Client: The target is a cyclophilin TM1367-like domain-containing protein from Alphaproteobacteria: MARIRFDFGSQTLDAILLDGPTAEAVAAALPFSAAVLTWGEEVYFEVPVKAAREPEARVVVTAGEIVYWPEGPAIAIGYGRTPISRDGEIRLAAPCNLFARAEGDVRTLATVAPGTRVTVTRLD

The starting nanobody is: QLQLVESGGGLVQPGGSLRLSCEASGFTFRVLIDAWYRQAPGKQRELVAFITDEDEIDYADSVKGRFTISRDNAKNTVYLQMNSLRPEDTAIYYCAKVPPLPRLRLEMYWGKGTPVTVSS

Structure prediction before any mutation:
Amino acid sequence: MARIRFDFGSQTLDAILLDGPTAEAVAAALPFSAAVLTWGEEVYFEVPVKAAREPEARVVVTAGEIVYWPEGPAIAIGYGRTPISRDGEIRLAAPCNLFARAEGDVRTLATVAPGTRVTVTRLD
Amino acid sequence: QLQLVESGGGLVQPGGSLRLSCEASGFTFRVLIDAWYRQAPGKQRELVAFITDEDEIDYADSVKGRFTISRDNAKNTVYLQMNSLRPEDTAIYYCAKVPPLPRLRLEMYWGKGTPVTVSS
Repeated sequence: MARIRFDFGSQTLDAILLDGPTAEAVAAALPFSAAVLTWGEEVYFEVPVKAAREPEARVVVTAGEIVYWPEGPAIAIGYGRTPISRDGEIRLAAPCNLFARAEGDVRTLATVAPGTRVTVTRLD
Repeated sequence: QLQLVESGGGLVQPGGSLRLSCEASGFTFRVLIDAWYRQAPGKQRELVAFITDEDEIDYADSVKGRFTISRDNAKNTVYLQMNSLRPEDTAIYYCAKVPPLPRLRLEMYWGKGTPVTVSS
């Protein structure tokens, strides 16, 4: 399985790419970098990736699920409550495609400030 | 300038109903999320209901079945119909909007709030 790295400078987060058209499109665009934004306990950033919303797109995720937001276009990594979360859920602003799964603890993203540069690279 | 003005709050007896409105001005686009929050004295602000630009709706468990969020895009207005009101629904109610993604910012815009009191 293909692996990617999100390098935030002070820390990194590695992830496994899942199967599907969104994961393929992300992999084909690597490497890229962007400035991070936050929305509650979620980091997200614009990416040079074009992919259609998948039928299985979801608005609620679990920790470690990494998603692509077609209208951004953006990658989002929720690690806790957002402004619209209910009952401790990780709830996104819009339905997003699941394309990767983190190998580490996404709660470490709590230290990533808005404006931080993230570089995304393929590991293998 | 985007402005949000809530109305329709007031004093009501338990079991009664109120309809809150949130009129937006300076906004010509559909937002990603329209939401209602409430804050009781001494409590944290809590999410009550939201509706997305794709018409997905959800409610806090404490209000499900009693409250209904709806939207009239022609009037740029969001509503909260509150039925079977209870004393624990007493709070200041706020509308909030998450606008479309200019430069990927998910800003929260808030109204000033409308008080709702449910008591005998």

Consultant: All structures and changes in binding discussed here are predicted, not measured.

Client: The first trial is P100Q+L104P in CDR3, numbering each chain sequentially. Binder P100 has no steady contact, while L104 rests on target E46 and G72. Is this likely to strengthen binding?

Consultant: Yes, the predicted gain is large, making this the running best. P104 keeps those contacts and adds target W69 and A74, while Q100 grazes target E71. Binder L101 leaves target W69, and binder L106 loses a backbone hydrogen bond to target W39. Compact proline may fit better than leucine, though neither substitution is tested alone.

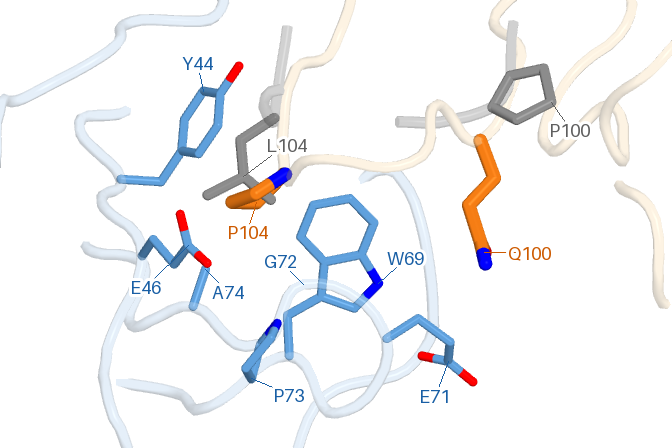
P100Q+L104P, with old side chains gray, new ones orange, and target residues including E46, W69, G72 and A74 blue. The close-ups each come from a single predicted structure, whose polar contacts are dashed; only those that persist from model to model count as bonds in the text.

Client: Binder L32 grazes target W69, D58 forms salt bridges with target R86 and R91, and L106 nestles among target W39, Y44, W69 and A93. Is binding preserved with L32Y+D58E+L106I?

Consultant: No, predicted binding drops sharply, and no reliable pose emerges. Isoleucine branches near the backbone and may fit that aromatic pocket poorly, but any of the three could be responsible.

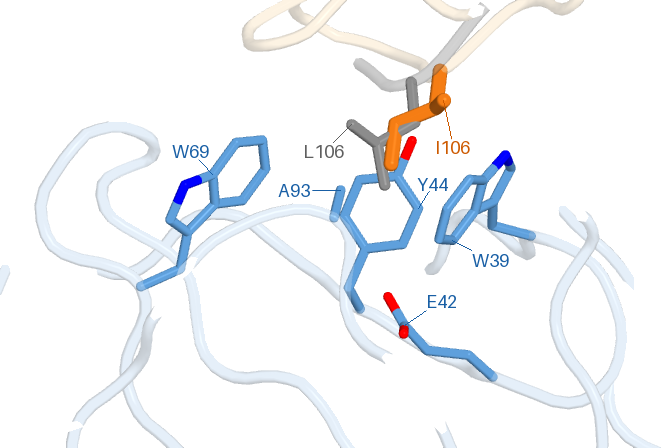
L106I with target W39, Y44, W69 and A93.

Client: Binder T52 and E107 lack steady contacts, and P104 lies against target E46, W69, G72 and A74. Is T52S+P104L+E107A tighter, looser or the same?

Consultant: Much looser, as modelled. S52 and A107 still make no lasting contact. L104 gains a backbone hydrogen bond to target Y44 but gives up W69 and A74, and binder I33 and L47 lose packing too. Leucine may seat the loop less well.

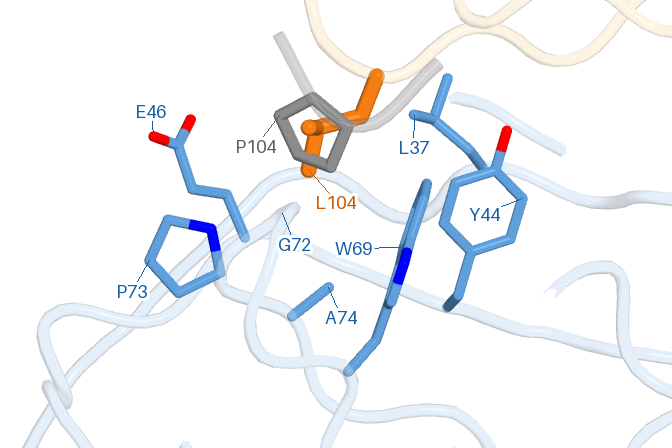
P104L with target Y44, E46, W69 and G72.

Client: Binder I33 touches target W39, I84 and A93, F50 covers target I84 and R91, and D58 pairs with target R86 and R91. Which way, if any, would I33V+F50W+D58W move binding?

Consultant: Steeply downward, by prediction. V33 keeps only target I84. Both tryptophans lie against target R86, but the salt bridges from binder positions 58 and 61 vanish. Added bulk may disturb this polar patch, while valine may underfill its site.

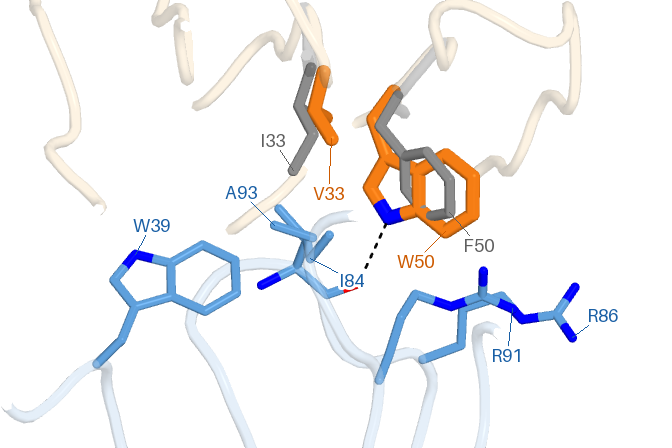
I33V+F50W with target W39, I84, R86, R91 and A93.

Client: Besides binder D58's salt bridges, R103 pairs with target E46, and M108 leans on target P83. Would D58N+R103G+M108D make binding worse or better?

Consultant: Better, according to the prediction, so this becomes the running best. N58 and G103 only brush the target, but D108 hydrogen-bonds to target W39. Binder V98 now meets target W39, and Q100 engages target W69 and the E71 backbone. A resettled CDR3 may outweigh the lost salt bridges.

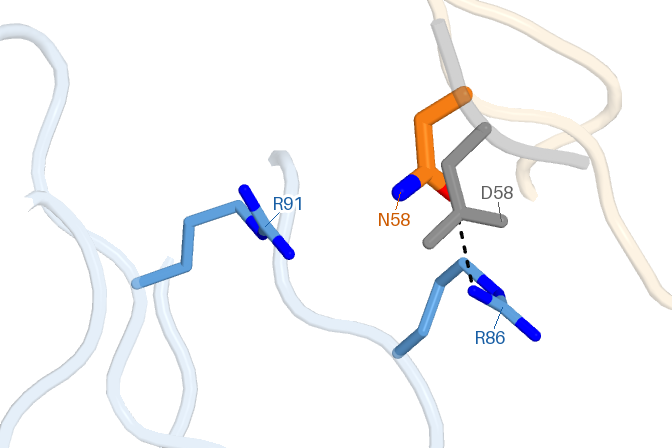
D58N with target R86 and R91.

Client: Binder R30 grazes target E71, E54 has no steady partner, and G103 skims target L37 and E46. Is R30N+E54S+G103Q a poorer binder than the running best?

Consultant: Yes, it is predicted to be far poorer, with no dependable pose. Such light original contacts do not explain the drop.

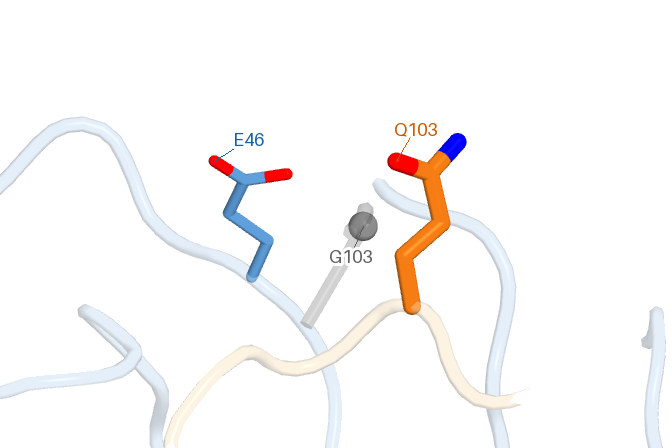
G103Q with target E46.

Client: Binder N58 brushes target R86 and R91, Q100 engages target W69 and E71, and P104 touches target E46, W69 and G72. Is N58D+Q100L+P104L likely to strengthen binding?

Consultant: No, it is expected to weaken it greatly. D58 recovers its salt bridges, but L100 loses the hydrogen bond to target E71, and binder L104 and L106 both lose target W69. Leucine at 104 again accompanies a large loss, making it the leading suspect.

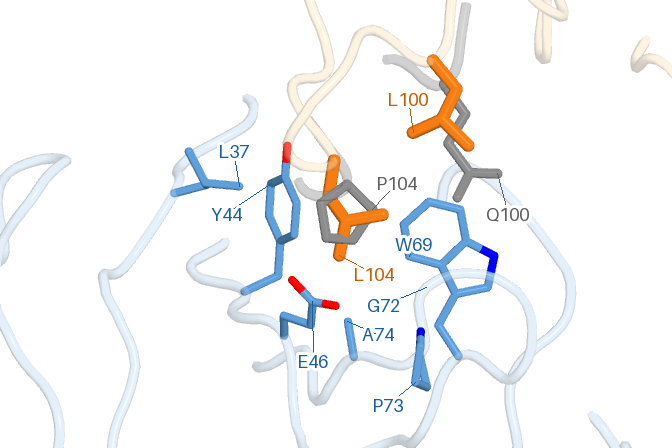
Q100L+P104L with target Y44, E46, W69 and G72.

Client: Binder L32 skims target W69 and A93, V98 touches target W39, and L106 fills the aromatic pocket. Does L32V+V98W+L106K preserve binding?

Consultant: No, computed binding is greatly reduced, and the pose is uncertain. Burying lysine's charge is plausibly costly, and tryptophan may crowd target W39.

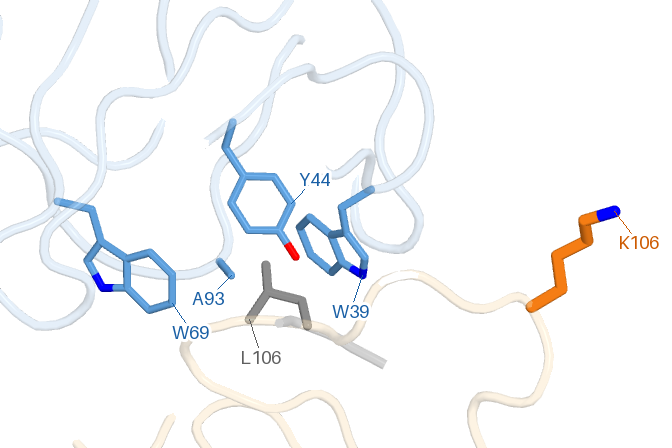
L106K laid onto the earlier design's pose, with target W39, Y44, W69 and A93.

Client: Binder G103 skims target L37 and E46, and D108 hydrogen-bonds to target W39. What is the verdict on G103R+D108I?

Consultant: Looser, in the prediction. R103 merely grazes target G72, and I108 trades the hydrogen bond for contact with target P83. Binder Q100 also loses its bond to target E71. The pair may shift the loop, but the contacts do not single out a cause.

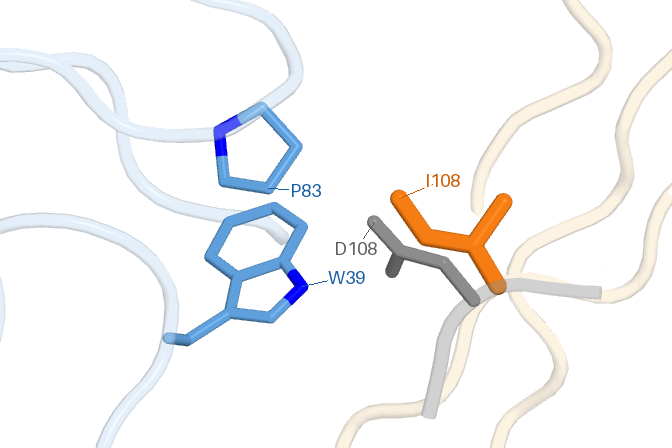
D108I with target W39 and P83.

Client: Binder F29 and P99 have no steady contacts, while P104 sits against target E46, W69 and G72. In what direction would F29P+P99A+P104A move binding?

Consultant: Upward, as modelled, giving a new running best. P29 and A99 remain without steady partners, and A104 keeps only target G72. Binder E54 gains a salt bridge to target R53, while binder I33 leaves target W39. The contacts explain little here; relocating prolines may favor better loop shapes.

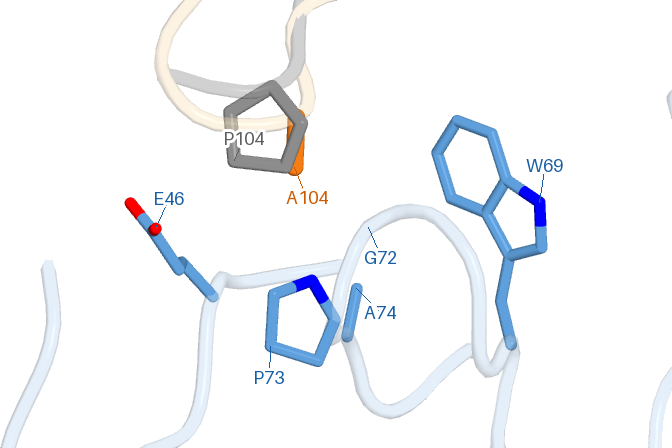
P104A with target E46, W69 and G72.

Client: Binder R30 grazes target E71, E54 pairs with target R53, and E56 brushes target V59 and R91. Would R30K+E54R+E56R make binding worse or better?

Consultant: Far worse, by prediction, and the pose changes. K30 has no steady contact, R54 lands on target L37, and R56 on target W69. Reversing two negative charges near target R53 and R91 probably makes the original placement repulsive.

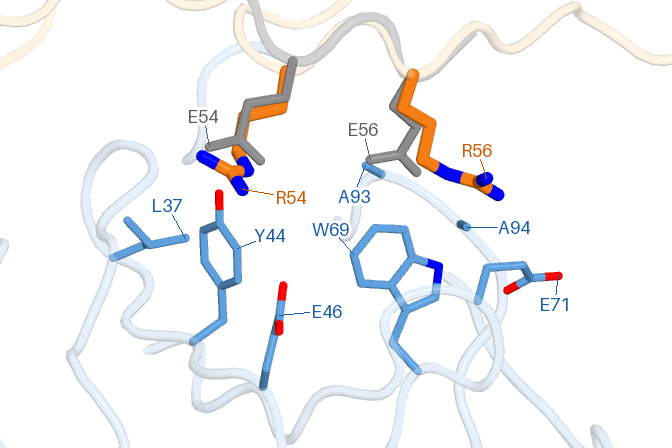
E54R+E56R, with the old binder laid onto the new pose, beside target L37, Y44, E46 and W69.

Client: Binder Q100 touches target W69 and bonds to the E71 backbone, while G103 skims target L37 and E46. Is Q100R+G103R poorer than the running best?

Consultant: No, it is predicted to be about equivalent, so the running best stays. R100 adds a hydrogen bond to the target G72 backbone, and R103 forms a salt bridge with target E46. The cost of immobilizing and desolvating arginines may cancel those gains.

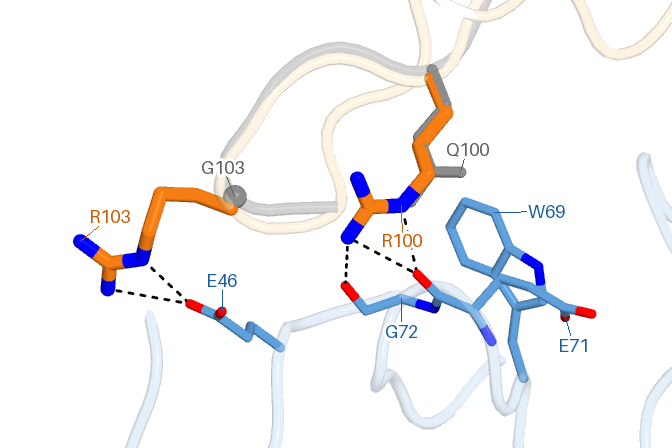
Q100R+G103R with target E46, W69, E71 and G72.

Client: Binder G103 skims target L37 and E46, R105 brushes target L37 and Y44, and D108 bonds to target W39. Is G103A+R105H+D108E likely to strengthen binding?

Consultant: No, the prediction is roughly neutral, and it is not carried forward. A103 still only skims the surface, H105 rests on target L37, and E108 keeps the hydrogen bond, suggesting either acid can serve.

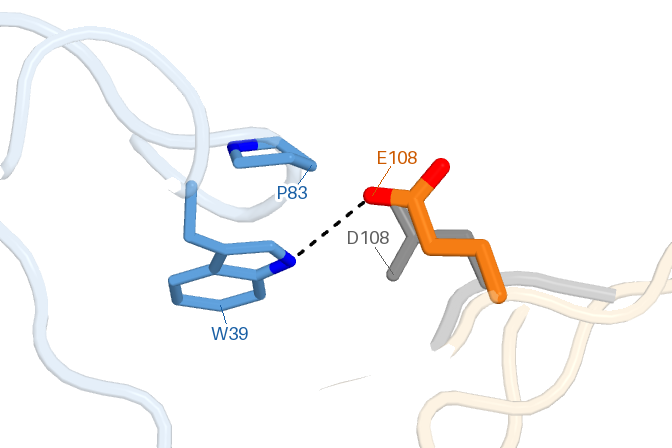
D108E with target W39 and P83.

Client: Binder P29 has no steady partner, Q100 engages target W69 and E71, and D108 bonds to target W39. Is binding preserved with P29F+Q100L+D108E?

Consultant: Yes, essentially preserved in the model, leaving the running best unchanged. F29 makes no lasting contact, and E108 keeps its bond while reaching target P83. L100 lies against target W69 and E71, so packing may compensate for its missing hydrogen bond.

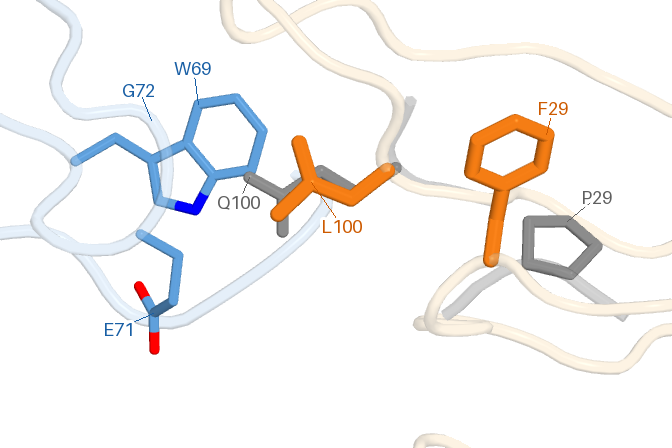
P29F+Q100L with target W69, E71 and G72.

Client: With binder Q100 and D108 making those same contacts, and G103 skimming target L37 and E46, is Q100L+G103F+D108M tighter, looser or the same?

Consultant: About the same, as computed, and it is not kept. L100 meets target W69 and E71, F103 target E46, and M108 target P83. Nonpolar contact seems able to replace both hydrogen bonds.

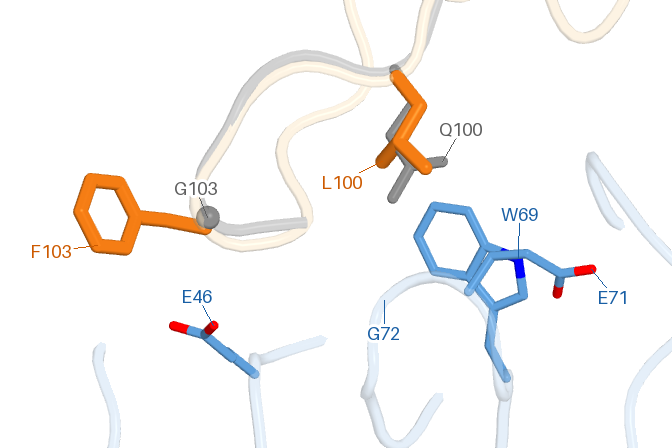
Q100L+G103F with target E46, W69, E71 and G72.

Client: Binder G103 brushes target L37 and E46, and L106 sits among target W39, Y44, W69 and A93. Which way would G103A+L106W move binding?

Consultant: Sharply downward, the prediction says. A103 touches as lightly as before, while W106 keeps leucine's contacts and adds target E42. Since G103A appears in a neutral variant, tryptophan is the likelier cause, perhaps overfilling the pocket.

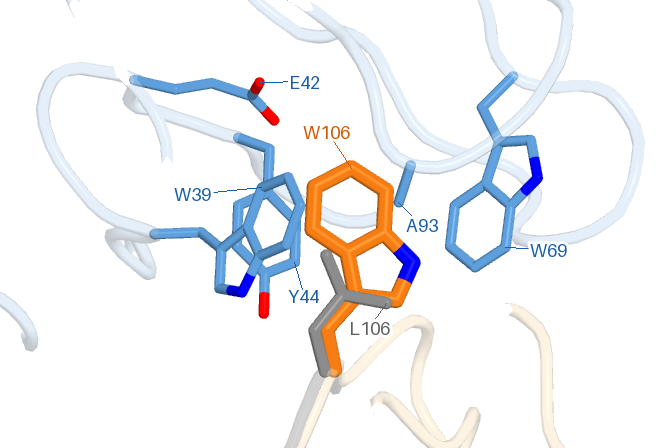
L106W with target W39, E42, Y44, W69 and A93.

Client: Which design is best overall?

Consultant: The one from the tenth trial, predicted to bind far better than the start. It carries F29P+D58N+P99A+P100Q+R103G+L104A+M108D: QLQLVESGGGLVQPGGSLRLSCEASGFTPRVLIDAWYRQAPGKQRELVAFITDEDEINYADSVKGRFTISRDNAKNTVYLQMNSLRPEDTAIYYCAKVAQLPGARLEDYWGKGTPVTVSS

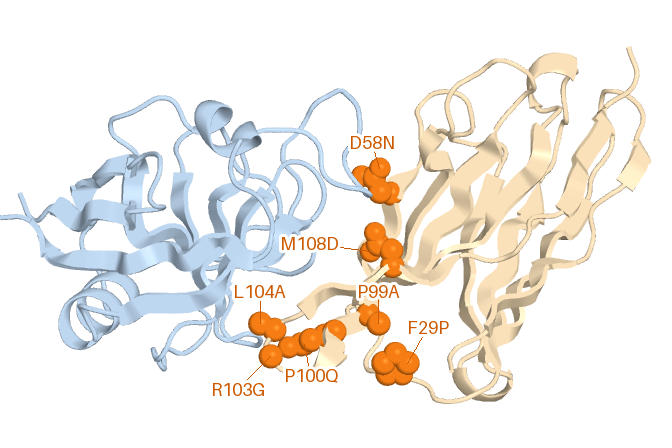
The final complex, with the target pale blue, the binder pale orange, and side chains that differ from the start as orange spheres.

Client: What does this target want from a binder?

Consultant: The predictions favor leucine at binder 106, among target W39, Y44, W69 and A93, and a compact alanine or proline at 104. Hydrophobic binder I33, L47 and F50 cover target I84, while V98 meets target W39. Acidic binder E54 and D61 pair with target R53 and R86, with N58 also bonding to R86.

Binder 100 accepts glutamine, arginine or leucine against target W69, and 108 accepts an acid facing target W39 or, in one combination, methionine against target P83. The predictions disfavor variants with isoleucine, lysine or tryptophan at 106, leucine at 104, paired tryptophans at 50 and 58, or arginines at 54 and 56. Because substitutions always come in groups, each single-position preference remains an inference.